Engineer: The target is an N-acetyltransferase domain-containing protein from Paenibacillus, possibly just one domain of it, and the design is an 81-residue minibinder.

Target sequence: MLIRTALISDSHEISRLSGELGYAAEASQMAERLRDLTEQRDNIVYVADSGNQLLGWIHAQVRVLVEAPRFVEITGLVVDSAHRGEGIGRQLIAQTEVWAAQSGFTKLRVRTNQKRSDAVQFYNRLGFVLVKSQHVLDKSIE

Starting design: SENIDKLIAKLIVESVKELMEALGIDDLNDIGIQETDNGDNSYTITLIDRNGKKLASAWFQVDPDADDDDEDDSYIIKLIN

Predicted structure:
């Protein structure tokens, strides 16, 4: 299994993996998103490539805030449900940590759905510490 | 219990950094990373180019009985070509 930077040609597999978590996206929409992300230096997408299929992906980005120093945030992490417990998530996070460190960052943040208690335990075992919980509020603009 | 997963994650990051320094590269955009669990608490981390060629490897071993402290004595990292 190889951890590597995502390619636009990974769009079908990334879309498949994302659908397992209830994200519905066509491969063409995913290809457009990947194209936009790969043109930005402040974003990274890594994939876990088995040679036959992708087993997972991670997306991270630099966060720039008025009230805090810049840091790297994991915005998405997906592991194929048939391959959980095989260290894939750990490997994807380790690669993201290297990317953050090479860019001079010392903080890596993740936000996870509070309904996913297993996810909190997974991140705790990798050295993440729960610091806060937040509400997400959307407003449509028209 | 000691957090072996945290130590393994740290050693992967350190191994990749040492391999990058040894190869003189400053990013992994065209480089893949392969982890091999050797089954004896040791791991091999290999950098692979876009053509599937192995560039360099590092080996590390964790002591499952070691403390969670940041002491370097709890692990060994070796670069292998």
């Amino acid at each position: 299994m190889l951890i590597r930077t995502a390619l636009i040609s990974d769009s079908h597999e990334i879309s498949r993996l994302s659908g397992e978590l209830g994200y519905a996206a066509e491969a063409s929409q995913m290809a457009e998103r990947l194209r936009d992300l790969t043109e930005q230096r402040d974003n990274i997408v890594y994939v876990a490539d088995s040679g036959n299929q992708l087993l997972g992906w991670i997306h991270a980005q630099v966060r720039v805030l008025v009230e805090a120093p810049r840091f790297v945030e994991i915005t998405g992490l997906v592991v194929d449900s048939a391959h959980r417990g095989e260290g894939i998530g750990r490997q994807l996070i380790a690669q993201t940590e290297v990317w953050a460190a090479q860019s001079g960052f010392t903080k890596l943040r993740v936000r996870t759905n509070q309904k996913r208690s297993d996810a909190v335990q997974f991140y705790n075992r990798l050295g993440f510490v729960l610091v806060k919980s937040q509400h997400v509020l959307d407003k449509s603009i028209e | 219990s000691e957090n072996i997963d945290k130590l393994i994650a740290k050693l992967i990051v350190e191994s990749v950094k040492e391999l990058m320094e040894a190869l003189g590269i400053d990013d992994l955009n065209d480089i893949g990373i392969q982890e091999t669990d050797n089954g004896d608490n040791s791991y091999t981390i290999t950098l692979i180019d876009r053509n599937g060629k192995k560039l360099a490897s590092a080996w590390f071993q964790v002591d499952p009985d070691a403390d969670d402290d940041d002491e370097d004595d709890s692990y060994i990292i070796k670069l292998i070509n």

How does the design sit?

Analyst: Every structure here is a model, and every effect on binding is computed from those models rather than measured. The binder's first helix lies along a target helix: Ile8, Ala9, Ile12, Val13, Val16 and Met20 cover the stretch from the target's Arg90 to Gln102. Near that helix's start, binder Asp5 forms a salt bridge with target Arg125, and Lys6 hydrogen-bonds to the same residue through the backbone.

In the binder's first strand, Ile33 pairs its backbone with target Ile3, while Glu35 forms a salt bridge with Arg90. The binder's loop residue Asn29 bonds to target Thr5, and its Ile48 rests against target Leu2. Each step is compared with the reference, meaning the best design so far.

Engineer: What does swapping Leu28 to Val, in the binder's loop, do?

Analyst: Predicted binding is improved. Leucine only grazes the target's Thr5, Gln95 and Val98, whereas valine nestles against Gln95, Val98, Trp99 and Gln102, with a backbone hydrogen bond to Gln102. Its binder neighbours gain hydrogen bonds too, Asp27 to target Gln102 and Asn29 to target Tyr46, although Met20 loses touch with Gln102. The shorter side chain probably lets the whole loop seat better. This becomes the reference.

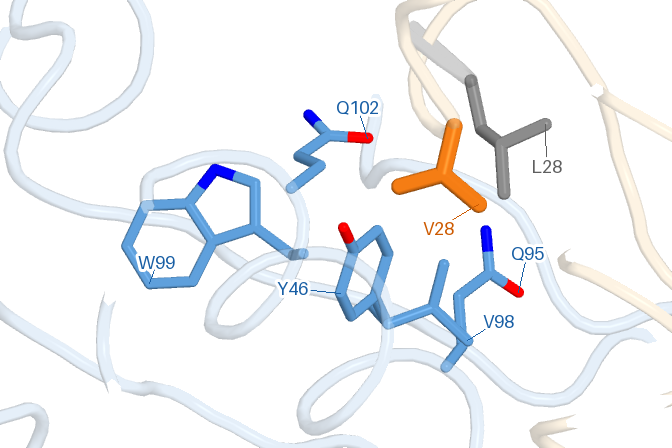
Leu28 to Val beside Tyr46, Gln95, Val98, Trp99 and Gln102, with the old side chain gray, the new one orange and target residues blue. The close-ups each come from a single predicted structure, whose polar contacts are dashed; some don't hold up in repeat predictions, and the text doesn't count them.

Engineer: And Gln34 to Val, in the first strand?

Analyst: That ranks lower, so Gln34 stays. Glutamine brushes the target's Met1 and Leu2. Valine makes firmer contact with Leu2, but binder Val28 loses contact with target Gln95. Valine generally suits strands, and these contacts don't clearly explain the drop.

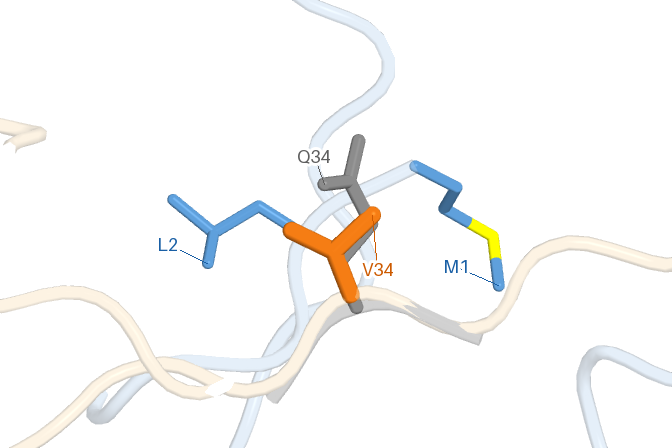
Gln34 to Val, with the target's Met1 and Leu2.

Engineer: What about Asp5 to Glu in the first helix, together with Asp27 to Tyr in the loop?

Analyst: The pair comes out far behind in the prediction and is dropped. Glu5 forms its salt bridge with target Arg90 instead of Arg125, and Tyr27 only skims Gln102, to which aspartate is hydrogen-bonded. The binder's loop also rearranges: Val28 leaves Gln95 and Asn29 loses its bond to Tyr46, while Asn29 and Ile31 gain backbone bonds to Thr5 and Gln95. This step can't divide the blame between the swaps.

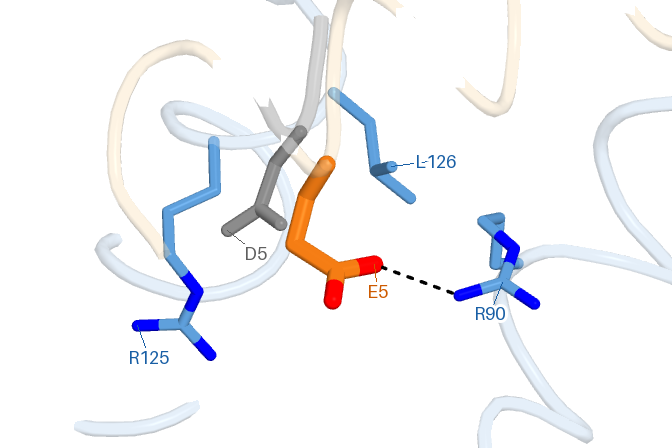
Asp5 to Glu, with the target's Arg90, Arg125 and Leu126.

Engineer: How does Asp27 to Ala fare by itself?

Analyst: It ranks far lower, and the reference stands. Alanine's methyl group cannot hydrogen-bond to target Gln102, and the loop rearranges just as in the previous step. Since a small side chain does this too, I infer that the missing carboxylate matters more than bulk.

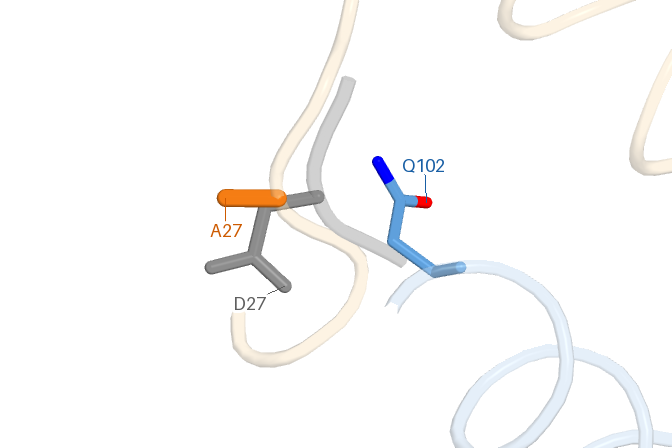
Asp27 to Ala, beside the target's Gln102.

Engineer: What happens with Ile33 to Gly, in the first strand?

Analyst: It is predicted to be very harmful and isn't kept. The backbone bond to target Ile3 survives, but the side-chain contact with Gln95 disappears, as does that of binder Val28. Strand pairing alone seems insufficient, and glycine's flexibility may also loosen the strand.

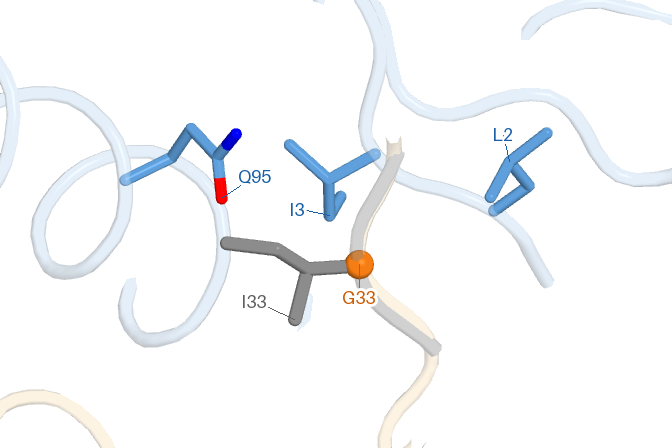
Ile33 to Gly, with the target's Leu2, Ile3 and Gln95.

Engineer: And Lys6 to His, in the first helix?

Analyst: Predicted binding is essentially unchanged, so Lys6 remains. Histidine keeps the backbone bond to target Arg125 and the contact with Gly127, and adds a contact with Leu126. A bond between backbones needs no particular side chain, which may explain the tolerance.

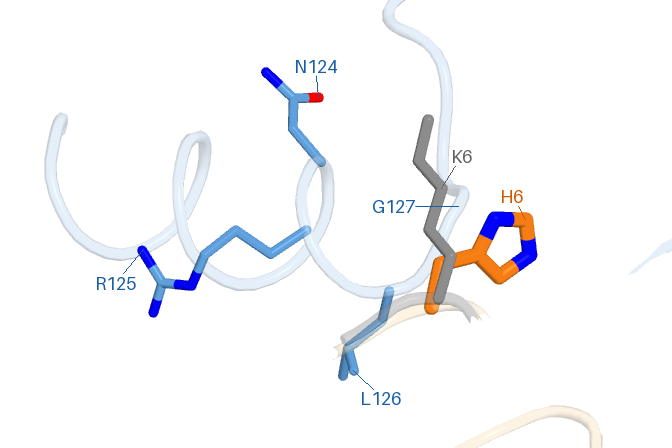
Lys6 to His, alongside the target's Asn124, Arg125, Leu126 and Gly127.

Engineer: Back in the loop, what about Asp27 to His?

Analyst: Predicted binding is sharply reduced, and Asp27 stays. Histidine can form hydrogen bonds, yet here it merely brushes target Gln102. Binder Val28 loses its packing against Gln95 and Gln102, and the backbone bonds from Asn29 and Ile31 reappear. Aspartate's short, charged side chain seems to hold the loop in a way that the tested replacements don't.

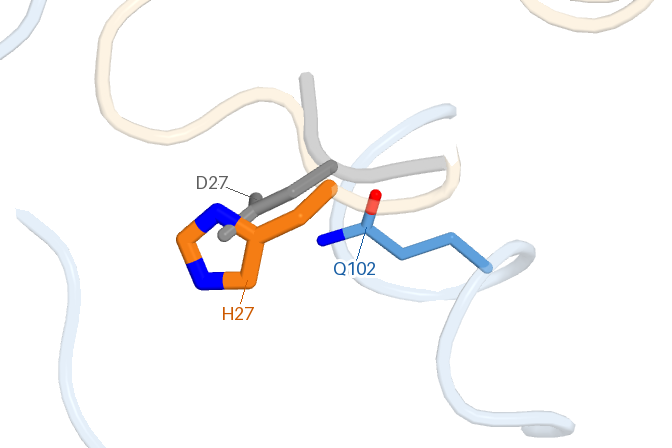
Asp27 to His, next to the target's Gln102.

Engineer: What does Asp5 to Ser do in the first helix?

Analyst: This one ranks lower and is set aside. Serine still touches target Arg125 but, being neutral, cannot form the salt bridge. No other contact changes, which suggests that the charge pairing contributes.

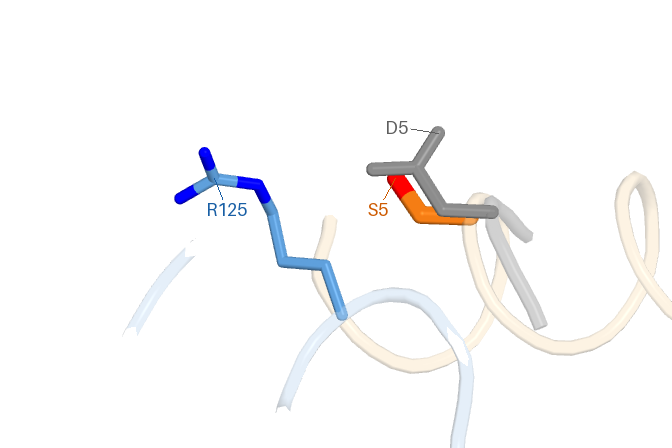
Asp5 to Ser, with the target's Arg125.

Engineer: And Leu55 to Val, in the third strand?

Analyst: The swap is predicted to be harmless, with no gain, so the reference is unchanged. Neither side chain has a lasting contact with the target, and one hydrophobic residue seems to serve about as well as the other.

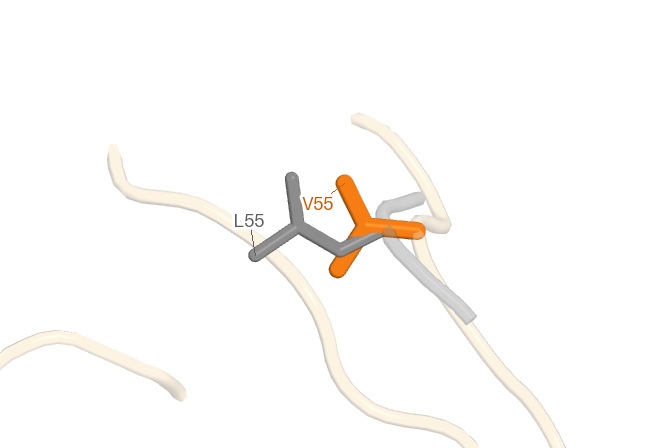
Leu55 to Val, with no target residue near enough to be drawn.

Engineer: What about Val13 to Phe, in the first helix?

Analyst: It falls far behind in the prediction and is discarded. Valine fits against the target's Ala94, Glu97 and Val98. Phenylalanine keeps the latter two but trades Ala94 for Ala101, and binder Val28 loses Gln95. The ring is probably too large for a spot where the helices lie close together.

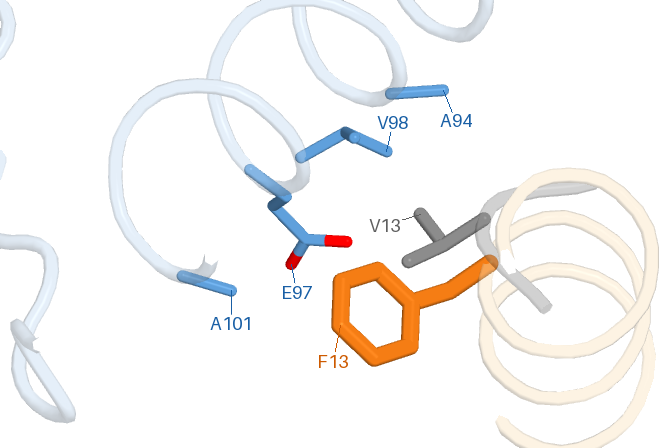
Val13 to Phe, facing the target's Ala94, Glu97, Val98 and Ala101.

Engineer: In the same helix, how do Ile8 to Leu and Ile12 to Thr fare together?

Analyst: They come out ahead in the prediction, and both enter the reference. Leu8 lies against target Arg90, as isoleucine does. Thr12 keeps the contact with Ala94 but gives up the one with Arg90. Leucine favors helices, and a smaller, polar residue may suit the arginine's surroundings, but the contacts don't explain the gain, and neither swap can be credited alone.

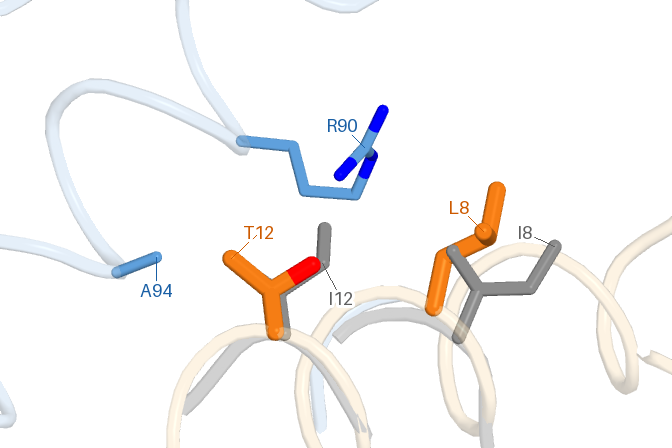
Ile8 to Leu and Ile12 to Thr, with the target's Arg90 and Ala94.

Engineer: And Lys17 to Leu in the first helix, with Glu35 to Met in the first strand?

Analyst: Together they rank far lower, and neither is kept. Position 17 stays peripheral, grazing target Val98 instead of Ala101. Met35 still lies against Gln91 but loses the salt bridge with Arg90. In the binder's loop, Asp27 loses its bond to Gln102 as Asp26 gains a backbone one, and Val28 and Asn29 lose packing against Gln95 and Tyr46. The missing salt bridge is a plausible cause, though it isn't isolated.

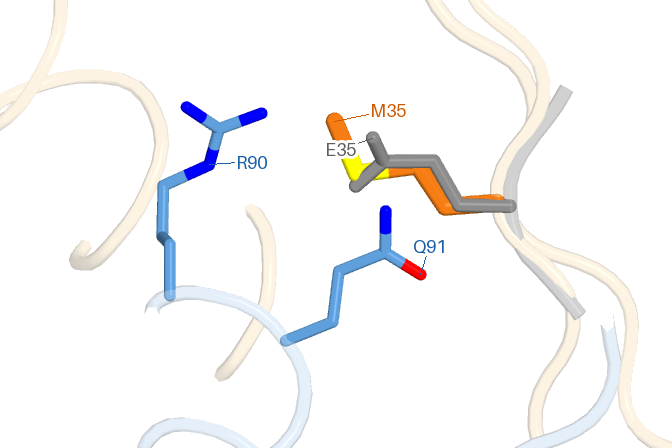
Glu35 to Met, with the target's Arg90 and Gln91.

Engineer: What does Asp5 to Glu do on its own?

Analyst: It is predicted to be strongly harmful, so Asp5 stays. Aspartate bridges to target Arg125, but the glutamate variant has no reliable modelled placement, so I can't describe its contacts. Given the earlier switch to Arg90, I suspect that side-chain length matters here as well as charge.

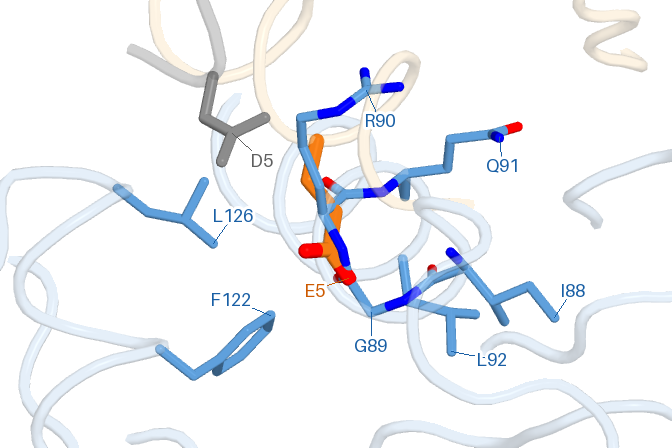
Asp5 to Glu, with the variant laid onto the earlier design's pose, near target residues including Arg90, Gln91, Phe122 and Leu126.

Engineer: How about Ile33 to Thr, in the first strand?

Analyst: That ranks higher and becomes the reference. Threonine keeps the backbone bond to target Ile3 and replaces the packing against Gln95 with a hydrogen bond. Unlike glycine, it retains the branched shape that strands favor, and its hydroxyl probably suits the glutamine's amide. Binder Val28 loses Gln95 here too, so that loss alone is a poor explanation for the earlier drops.

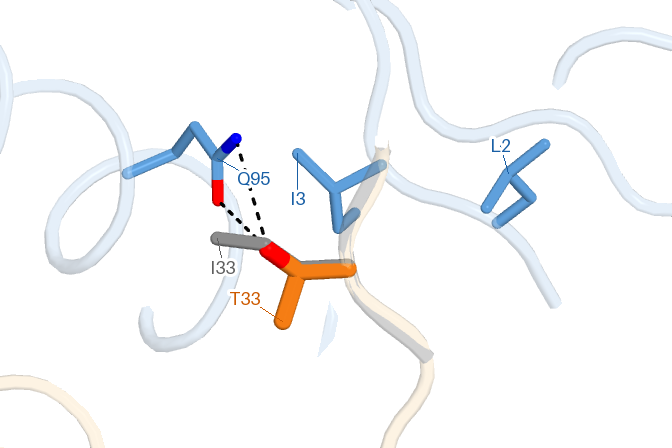
Ile33 to Thr, with the target's Leu2, Ile3 and Gln95.

Engineer: And Lys6 to Arg, in the first helix?

Analyst: It ranks about level and isn't adopted. Arginine preserves the contacts with the target's Arg125 and Gly127 and adds a hydrogen bond to the backbone of Asn124. As with histidine, an extra contact brings no clear predicted benefit.

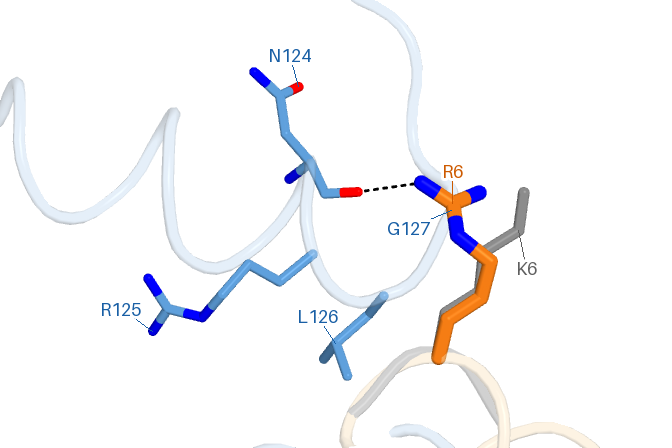
Lys6 to Arg, alongside the target's Asn124, Arg125, Leu126 and Gly127.

Engineer: What about Val16 to Ile, further along that helix?

Analyst: Predicted binding hardly moves, and Val16 remains. Both side chains rest against target Val98. Elsewhere, binder Thr12 gains a hydrogen bond to Arg90, and Lys17 and Gln34 gain contacts with Val98 and Leu2, while Asp5 loses its salt bridge and Glu35 its hydrogen bond to Gln91. These changes may offset one another.

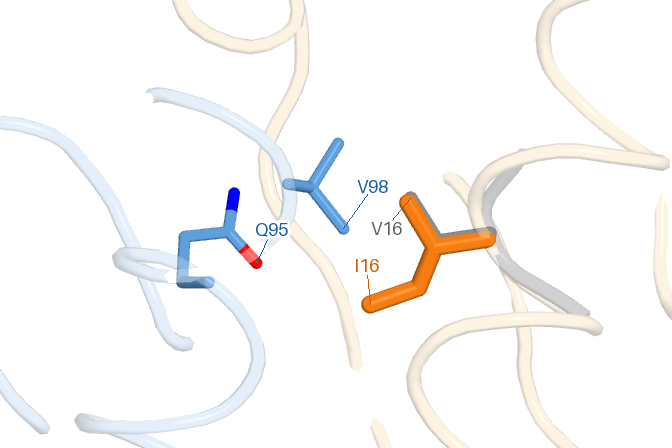
Val16 to Ile, with the target's Gln95 and Val98.

Engineer: And Gln34 to Lys, in the first strand?

Analyst: It is predicted to be neutral, so the reference holds. Lysine leans on target Met1, which glutamine only grazes, while binder Glu35 loses its hydrogen bond to Gln91. A long, polar side chain may suit this position better than valine, though the contacts don't show why.

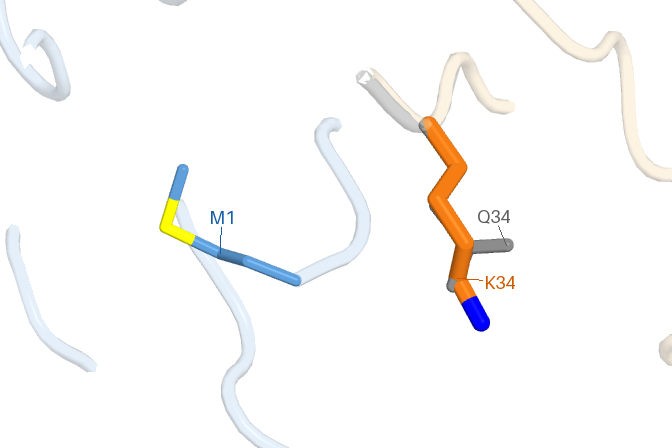
Gln34 to Lys, beside the target's Met1.

Engineer: Which design is best overall?

Analyst: The one carrying Ile8 to Leu, Ile12 to Thr, Leu28 to Val and Ile33 to Thr. It ranks far higher than the start, and its interface is predicted with confidence.

Final design: SENIDKLLAKLTVESVKELMEALGIDDVNDIGTQETDNGDNSYTITLIDRNGKKLASAWFQVDPDADDDDEDDSYIIKLIN

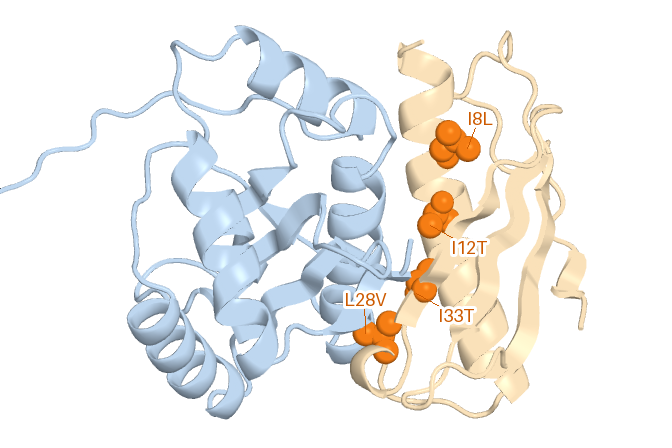
The whole final complex, with the target pale blue, the binder pale orange and the side chains that differ from the start as orange spheres.

Engineer: So what does this target want from a binder?

Analyst: The predictions favor compact side chains along the target helix: valine at binder position 13 against Ala94, Glu97 and Val98, valine or isoleucine at 16, and Leu8 with Thr12, supported only as a pair. In the binder's loop, they favor Val28 against Val98, Trp99 and Gln102, flanked by Asp27 bonding to Gln102 and Asn29 bonding to Tyr46. In the strand, they favor Thr33, which pairs with target Ile3 and hydrogen-bonds to Gln95.

Acidic residues face the target's arginines: Asp5 at Arg125 and, on less direct evidence, Glu35 at Arg90. Binder positions 6 and 55 tolerate the swaps tried. The predictions argue against replacing Asp27, lengthening or neutralizing Asp5, and placing a bulky ring at 13, glycine at 33 or valine at 34.